# A nanobody interface with MATA-HMG

## The starting design

The starting design is a 120-residue nanobody (VHH) modelled against MATA-HMG from Gigaspora margarita. All structures, and all reported gains, losses and neutral effects, are computational estimates rather than measurements.

Target sequence: MDKMDIKMPNISEIQKLDVEELARGRNKSLNAFFLYRKEYTKRVIASGMKIKMTELSKTAANSWKNESKKVKKAYAEVSMRVDDLLQKRRQEKKHTRLSMIQIRKRFHKNQNSSII

Starting nanobody: QVQLVESGGGLVQAGGSLRLSCAASGSIFEVPVMGWYRQAPGKQREVVATSYSEGRTSYADSVKGRFTISRDNDKNTVDLQMNNLKPEDTADYYCRALVELSPFSEGRYWGQGTQVTVSS

Folding the sequences together gives this model.
Amino acid sequence: MDKMDIKMPNISEIQKLDVEELARGRNKSLNAFFLYRKEYTKRVIASGMKIKMTELSKTAANSWKNESKKVKKAYAEVSMRVDDLLQKRRQEKKHTRLSMIQIRKRFHKNQNSSII
Amino acid sequence: QVQLVESGGGLVQAGGSLRLSCAASGSIFEVPVMGWYRQAPGKQREVVATSYSEGRTSYADSVKGRFTISRDNDKNTVDLQMNNLKPEDTADYYCRALVELSPFSEGRYWGQGTQVTVSS
Repeated sequence: MDKMDIKMPNISEIQKLDVEELARGRNKSLNAFFLYRKEYTKRVIASGMKIKMTELSKTAANSWKNESKKVKKAYAEVSMRVDDLLQKRRQEKKHTRLSMIQIRKRFHKNQNSSII
Repeated sequence: QVQLVESGGGLVQAGGSLRLSCAASGSIFEVPVMGWYRQAPGKQREVVATSYSEGRTSYADSVKGRFTISRDNDKNTVDLQMNNLKPEDTADYYCRALVELSPFSEGRYWGQGTQVTVSS
């Protein structure tokens, strides 16, 4: 019997997932299933199991269907925390850009009276 | 689709209380997260309070002990009881929900907002 039972994190481990790492390089947060599938894939690869990527997606989906509502909600909570972080970063980036535009406007204004 | 409708905003004197309410309606499988956000003029939008599963909640430090979030999962509503209001609580308040549309599909939705003004 092939062992397709990958040990997935419990609720405590899910709640401790690194939100900063999950947000790195992303514009949008992954939804709860995609976060689960990311972790599932990582553990399959670490186990040394040989599986096609098309089959991996199907087995991850089946594994997800069997997870408890509490586990699914835990991943949804992480997804929302990542999204909150991404929105905060966008607002901070927008504020910094606007500040730099105002600095440039003041610099340009001060130089306007002596054109070379 | 999914709609979030807020109510309960208004003008109140400092030290007063208001209760905000938000109802989620539409094609909903589950609503694992609901929360309240606020944005004061010229400031970034911030998380005020979040209601997670199993009665778990989280609050911004600035509102702890004064605000209480509560949820009715059967009605998909979330309320924010705001006590001992201060002028710095003046903001547009937004409901937000993470909604599962199916076991594999989810969306994040905002309400249109409700204004809270706290006068001194």

Residues are numbered sequentially along each chain, without an antibody numbering scheme.

The nanobody lies along a helical stretch of the target from K69 to Q91. CDR1 and CDR2 meet the lysines and E77 at one end, while framework residues Y37, Q44 and R45 reach the target's D84 and Q91 at the other. CDR3 covers the target's M80 and extends to N31, F33 and W64. Each round is built on and compared with the best design so far, called the parent. All replacements are in the nanobody.

## CDR1, CDR2 and the tip of CDR3

Round 1 combines P32D in CDR1 with Y52R in CDR2, and the pair is computed to be unfavorable. In the parent, P32 rests on the target's A76 and Y52 on its E77. The variant has no reliable placement, so there are no new contacts to inspect. Charges may suit these packing positions poorly, but the two effects cannot be separated.

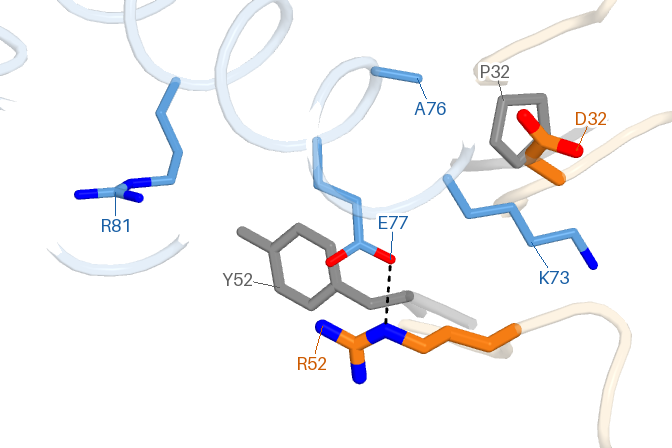
P32D and Y52R near target K73, A76, E77 and R81, with old side chains in gray, new ones in orange and target residues in blue. Dashes in these pictures mark polar contacts in a single prediction; the text goes by what most predictions agree on, which may be fewer bonds.

F104V, in round 2, is predicted to weaken binding. The parent's CDR3 phenylalanine sits against the target's F33, W64 and K65, whereas the valine variant cannot be docked with confidence. Valine is probably too small to cover this partly aromatic surface.

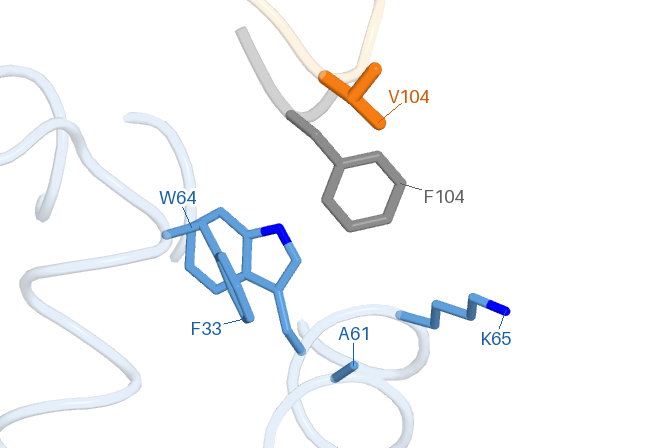
F104V with target F33, A61, W64 and K65.

With R56L in round 3, computed binding goes down. R56 in CDR2 forms a salt bridge with the target's E77, which leucine cannot do. The variant's position is uncertain, and the missing charge pair is a plausible cause.

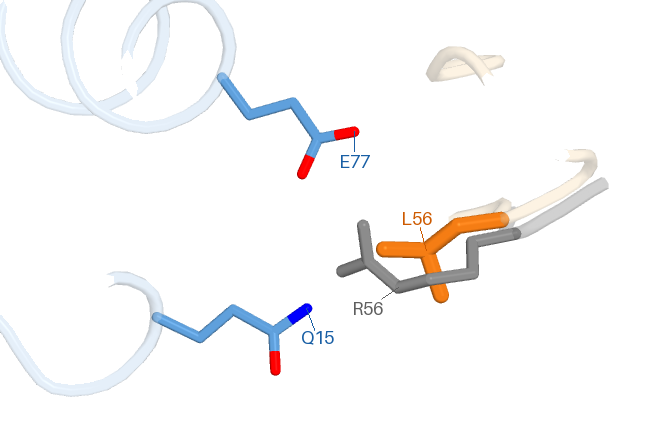
R56L with target Q15 and E77.

Round 4 tests P32R alone, which is computed to be unfavorable. Proline's contact with the target's A76 gives way to a model with no dependable binding mode. Arginine may be a poor match for a small nonpolar patch bordered by lysines.

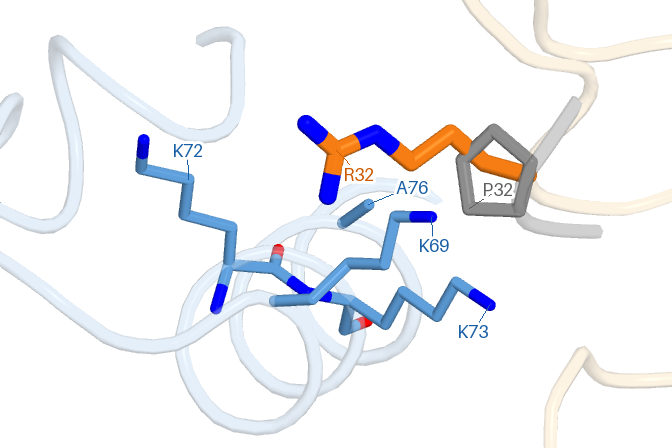
P32R with target K69, K72, K73 and A76.

P32Y, in round 5, is predicted to strengthen binding and becomes the parent. Tyrosine keeps the contact with the target's A76 and also lies against K73. Elsewhere, the binder's E30 gains packing on that lysine, and its Q44 gains a hydrogen bond to the backbone of target Q91. An uncharged ring can cover both an alanine and the hydrocarbon stem of a lysine, which may explain why it fares differently from arginine.

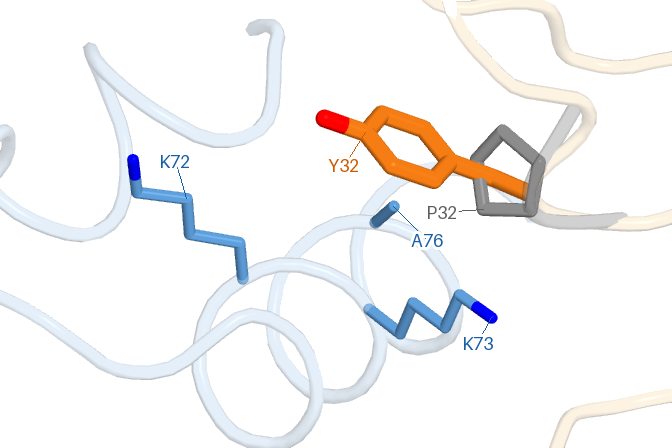
P32Y with target K72, K73 and A76.

## The lysine patch and the CDR3 loop

Round 6 shortens a CDR1 acid with E30D, and computed binding is about unchanged, so the parent stays. Glutamate pairs with the target's K73, while aspartate pairs with both K69 and K73. The binder's F104 and E106 also gain hydrogen bonds to target N31 and S79, respectively. These additions bring no clear benefit, suggesting that either acid serves here.

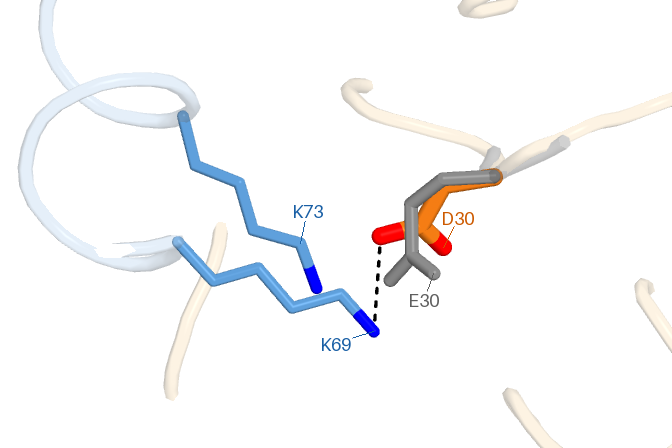
E30D with target K69 and K73.

In round 7, E30D, Y52F and V99I together are predicted to weaken binding. D30 again bridges the target's K69 and K73, and F52 lies on E77 as tyrosine did. Neither valine nor isoleucine at CDR3 position 99 touches the target consistently. The contacts do not explain the decline, and the set is dropped.

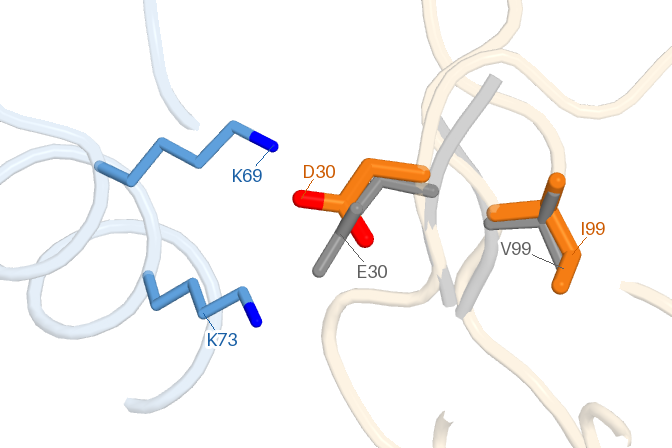
E30D and V99I with target K69 and K73.

Round 8 joins E30D to the CDR3 replacements E100R and S102G, and computed binding goes up. All three are carried forward. D30 pairs with the target's K69 and K73, and the binder's F104 gains a backbone hydrogen bond to target N31. However, position 100 exchanges a salt bridge with K69 for a positive charge near the target's K72, which would normally be repulsive. Position 102 makes no lasting contact before or after. Glycine might let the loop settle differently, but no single replacement can be credited.

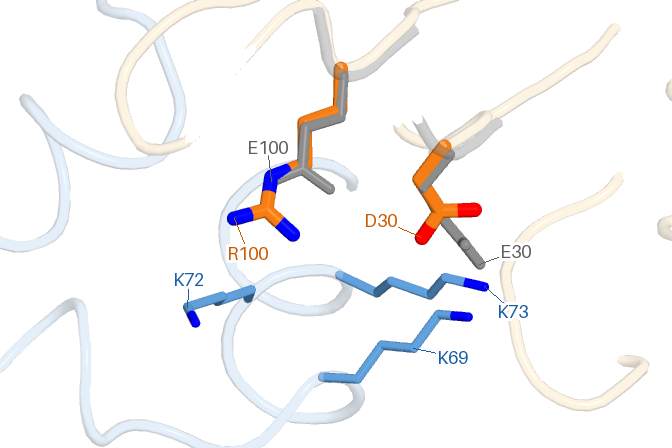
E30D and E100R with target K69, K72 and K73.

E106D in CDR3 is computed to be favorable in round 9 and joins the parent. Both acids lie against the target's N31 and hydrogen-bond to the backbone of A32, so the contacts alone do not account for the gain. The shorter side chain may hold that bond with less loss of flexibility.

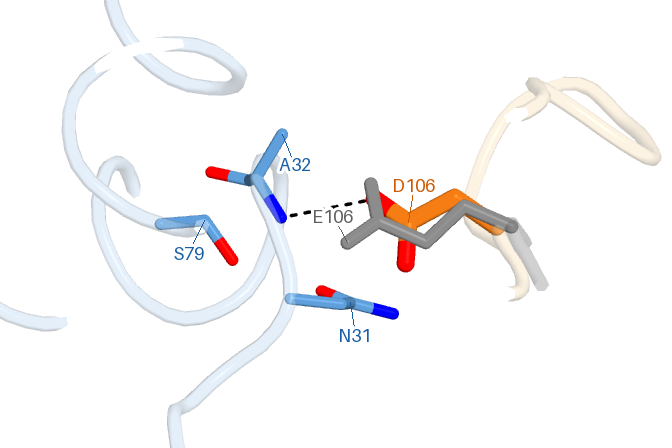
E106D with target N31, A32 and S79.

## Along the helix and around N31

Round 10 introduces S53F in CDR2, with essentially no change in predicted binding. Serine touches the target's K73, whereas phenylalanine spreads over K70, K73 and A74 and makes a backbone hydrogen bond to E77. The site appears to have room for a ring without rewarding it, and serine is retained.

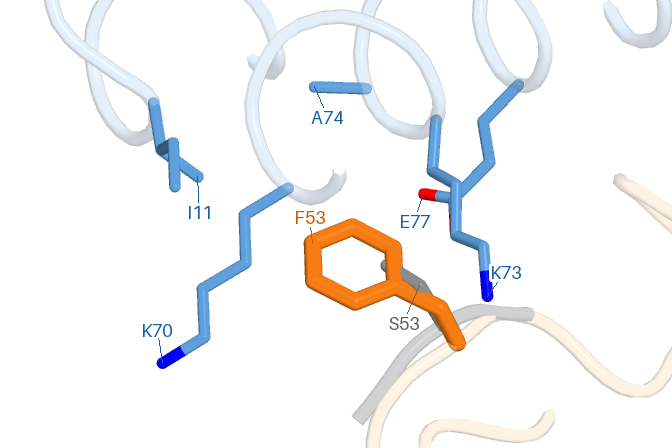
S53F with target I11, K70, K73, A74 and E77.

The reversal D30E, in round 11, is computed to be neutral. In the current parent, D30 only grazes the target's K69 and K73, while glutamate forms a salt bridge with K73. As in round 6, the exact pairing seems to matter little, and D30 stays.

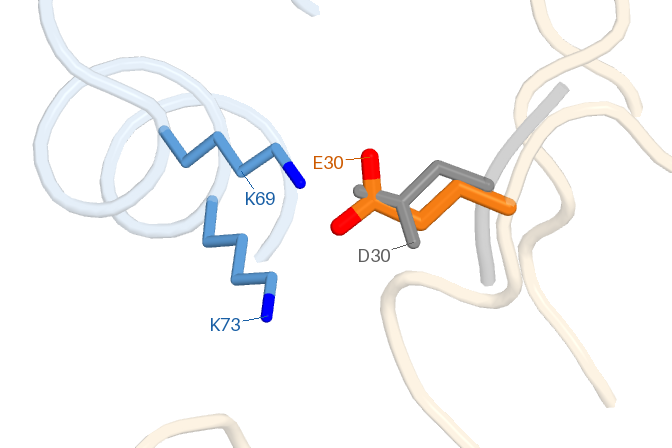
D30E with target K69 and K73.

With D106M in round 12, computed binding goes down sharply. Methionine still lies against the target's N31 but loses the hydrogen bond to the A32 backbone. Both acids make that bond, so this position probably needs a good hydrogen-bond acceptor.

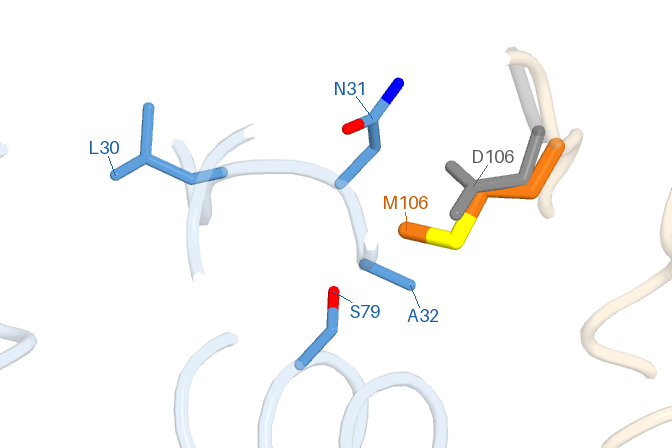
D106M with target L30, N31, A32 and S79.

D30I, in round 13, is predicted to weaken binding greatly. Aspartate's light contact with the target's K69 and K73 is replaced by no persistent contact, a small difference for so large an effect. Since the two acids perform alike, negative charge near the lysines may help even without a fixed salt bridge. Isoleucine could also alter the shape of CDR1.

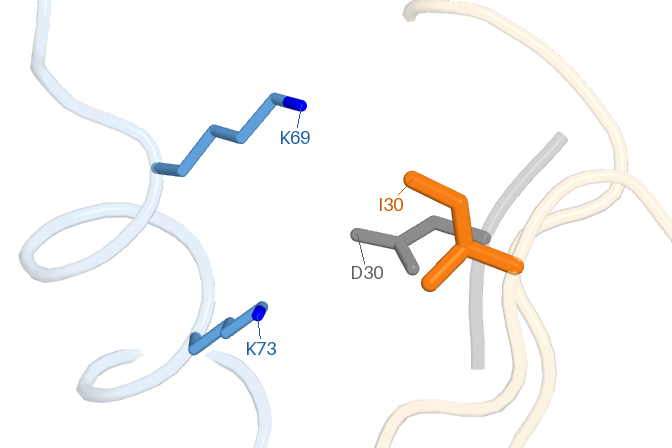
D30I with target K69 and K73.

Round 14 pairs Y32S with F104P and is computed to be strongly unfavorable. In the parent, Y32 covers the target's K73 and A76, while F104 contacts F33, A61, W64 and K65 and bonds through its backbone to N31. The variant yields no trustworthy arrangement of the complex. Both rings are removed, and proline also lacks a backbone NH. Losses at both sites would fit earlier rounds, although their shares are unknown.

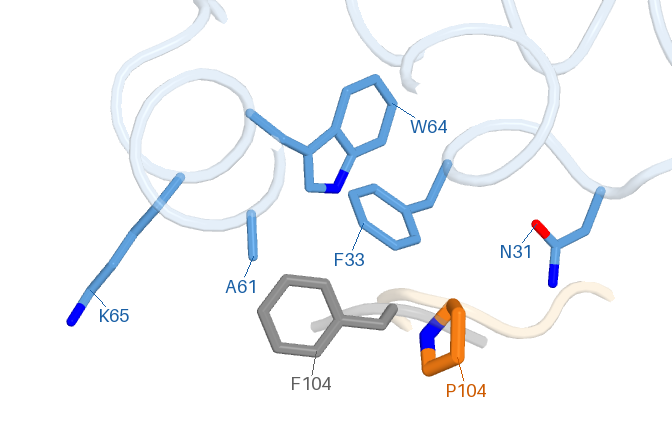
F104P with target N31, F33, A61, W64 and K65.

In round 15, the CDR2 replacements Y52F and G55D are predicted to strengthen binding, and both enter the parent. F52 preserves the packing on the target's E77, and position 55 has no regular target contact as either residue. The binder's R56 gains contact with target Q15, while its S53 loses contact with K73. A small rearrangement of CDR2 may be responsible. Y52F also appears in the unfavorable set of round 7, and neither replacement is tested alone, so the gain belongs to the pair.

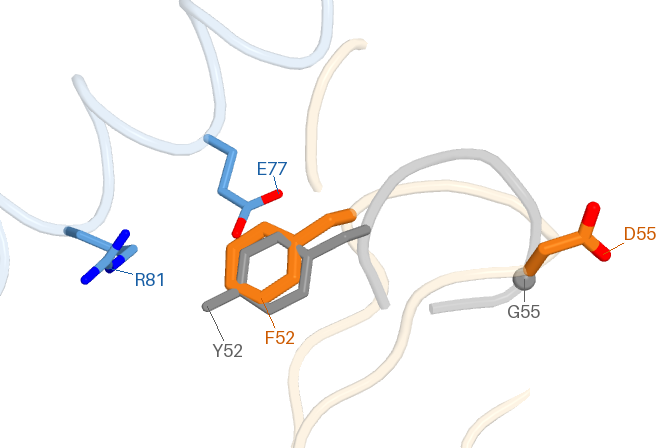
Y52F and G55D with target E77 and R81.

Round 16 makes R96I in CDR3, and computed binding goes down by a large margin, leaving the parent in place. Isoleucine keeps the packing on the target's M80 but loses the salt bridge with D83. The binder's R108 gives up packing on D83, touches M80 and pairs with D84, evidently without compensating. Position 96 seems to need both the hydrocarbon stem and the charge of arginine.

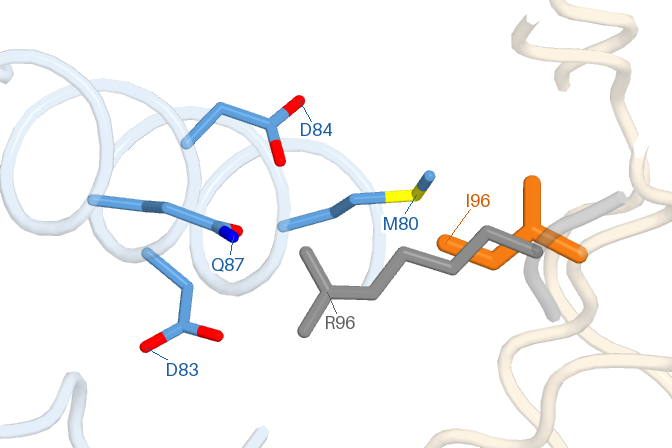
R96I with target M80, D83, D84 and Q87.

## The resulting interface

The best design comes from round 15 and carries E30D, P32Y, Y52F, G55D, E100R, S102G and E106D. Its predicted binding is far stronger than that of the start, and its interface is modelled with confidence.

Final nanobody: QVQLVESGGGLVQAGGSLRLSCAASGSIFDVYVMGWYRQAPGKQREVVATSFSEDRTSYADSVKGRFTISRDNDKNTVDLQMNNLKPEDTADYYCRALVRLGPFSDGRYWGQGTQVTVSS

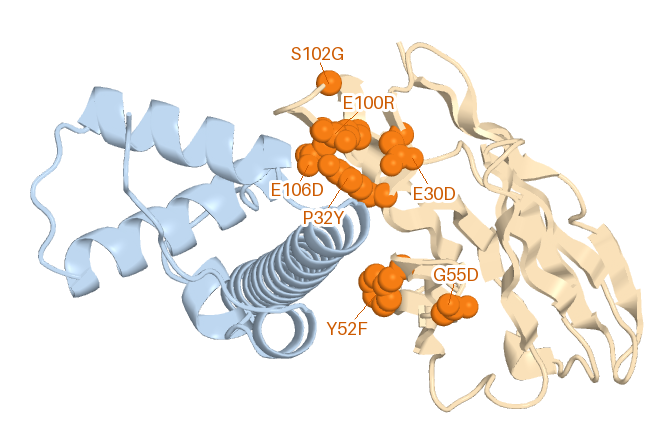
The whole final complex, with the target in pale blue, the binder in pale orange and side chains that differ from the start as orange spheres.

The predictions favor aromatic rings at two binder positions: Y32 over the target's K72, K73 and A76, and F104 against its F33, A61, W64 and K65. They favor arginines facing the target's acids, with R56 at E77 and R96 at D83. Position 106 does best with aspartate, which bonds to the target's A32 backbone, and position 30 accepts either acid near the lysines.

The binder's V33 and L98 add nonpolar packing on target M80 and A76, and its framework holds D84 and Q91, but these positions are untested. F52, D55, R100 and G102 are supported only in combination, and the binder's R100 and R71 remain near like charges on target K72 and K73.

The predictions argue against arginine at position 32, a small side chain at 104, and nonpolar replacements for the charged residues at 30, 56, 96 and 106. Extra contacts alone, as with S53F, need not improve computed binding.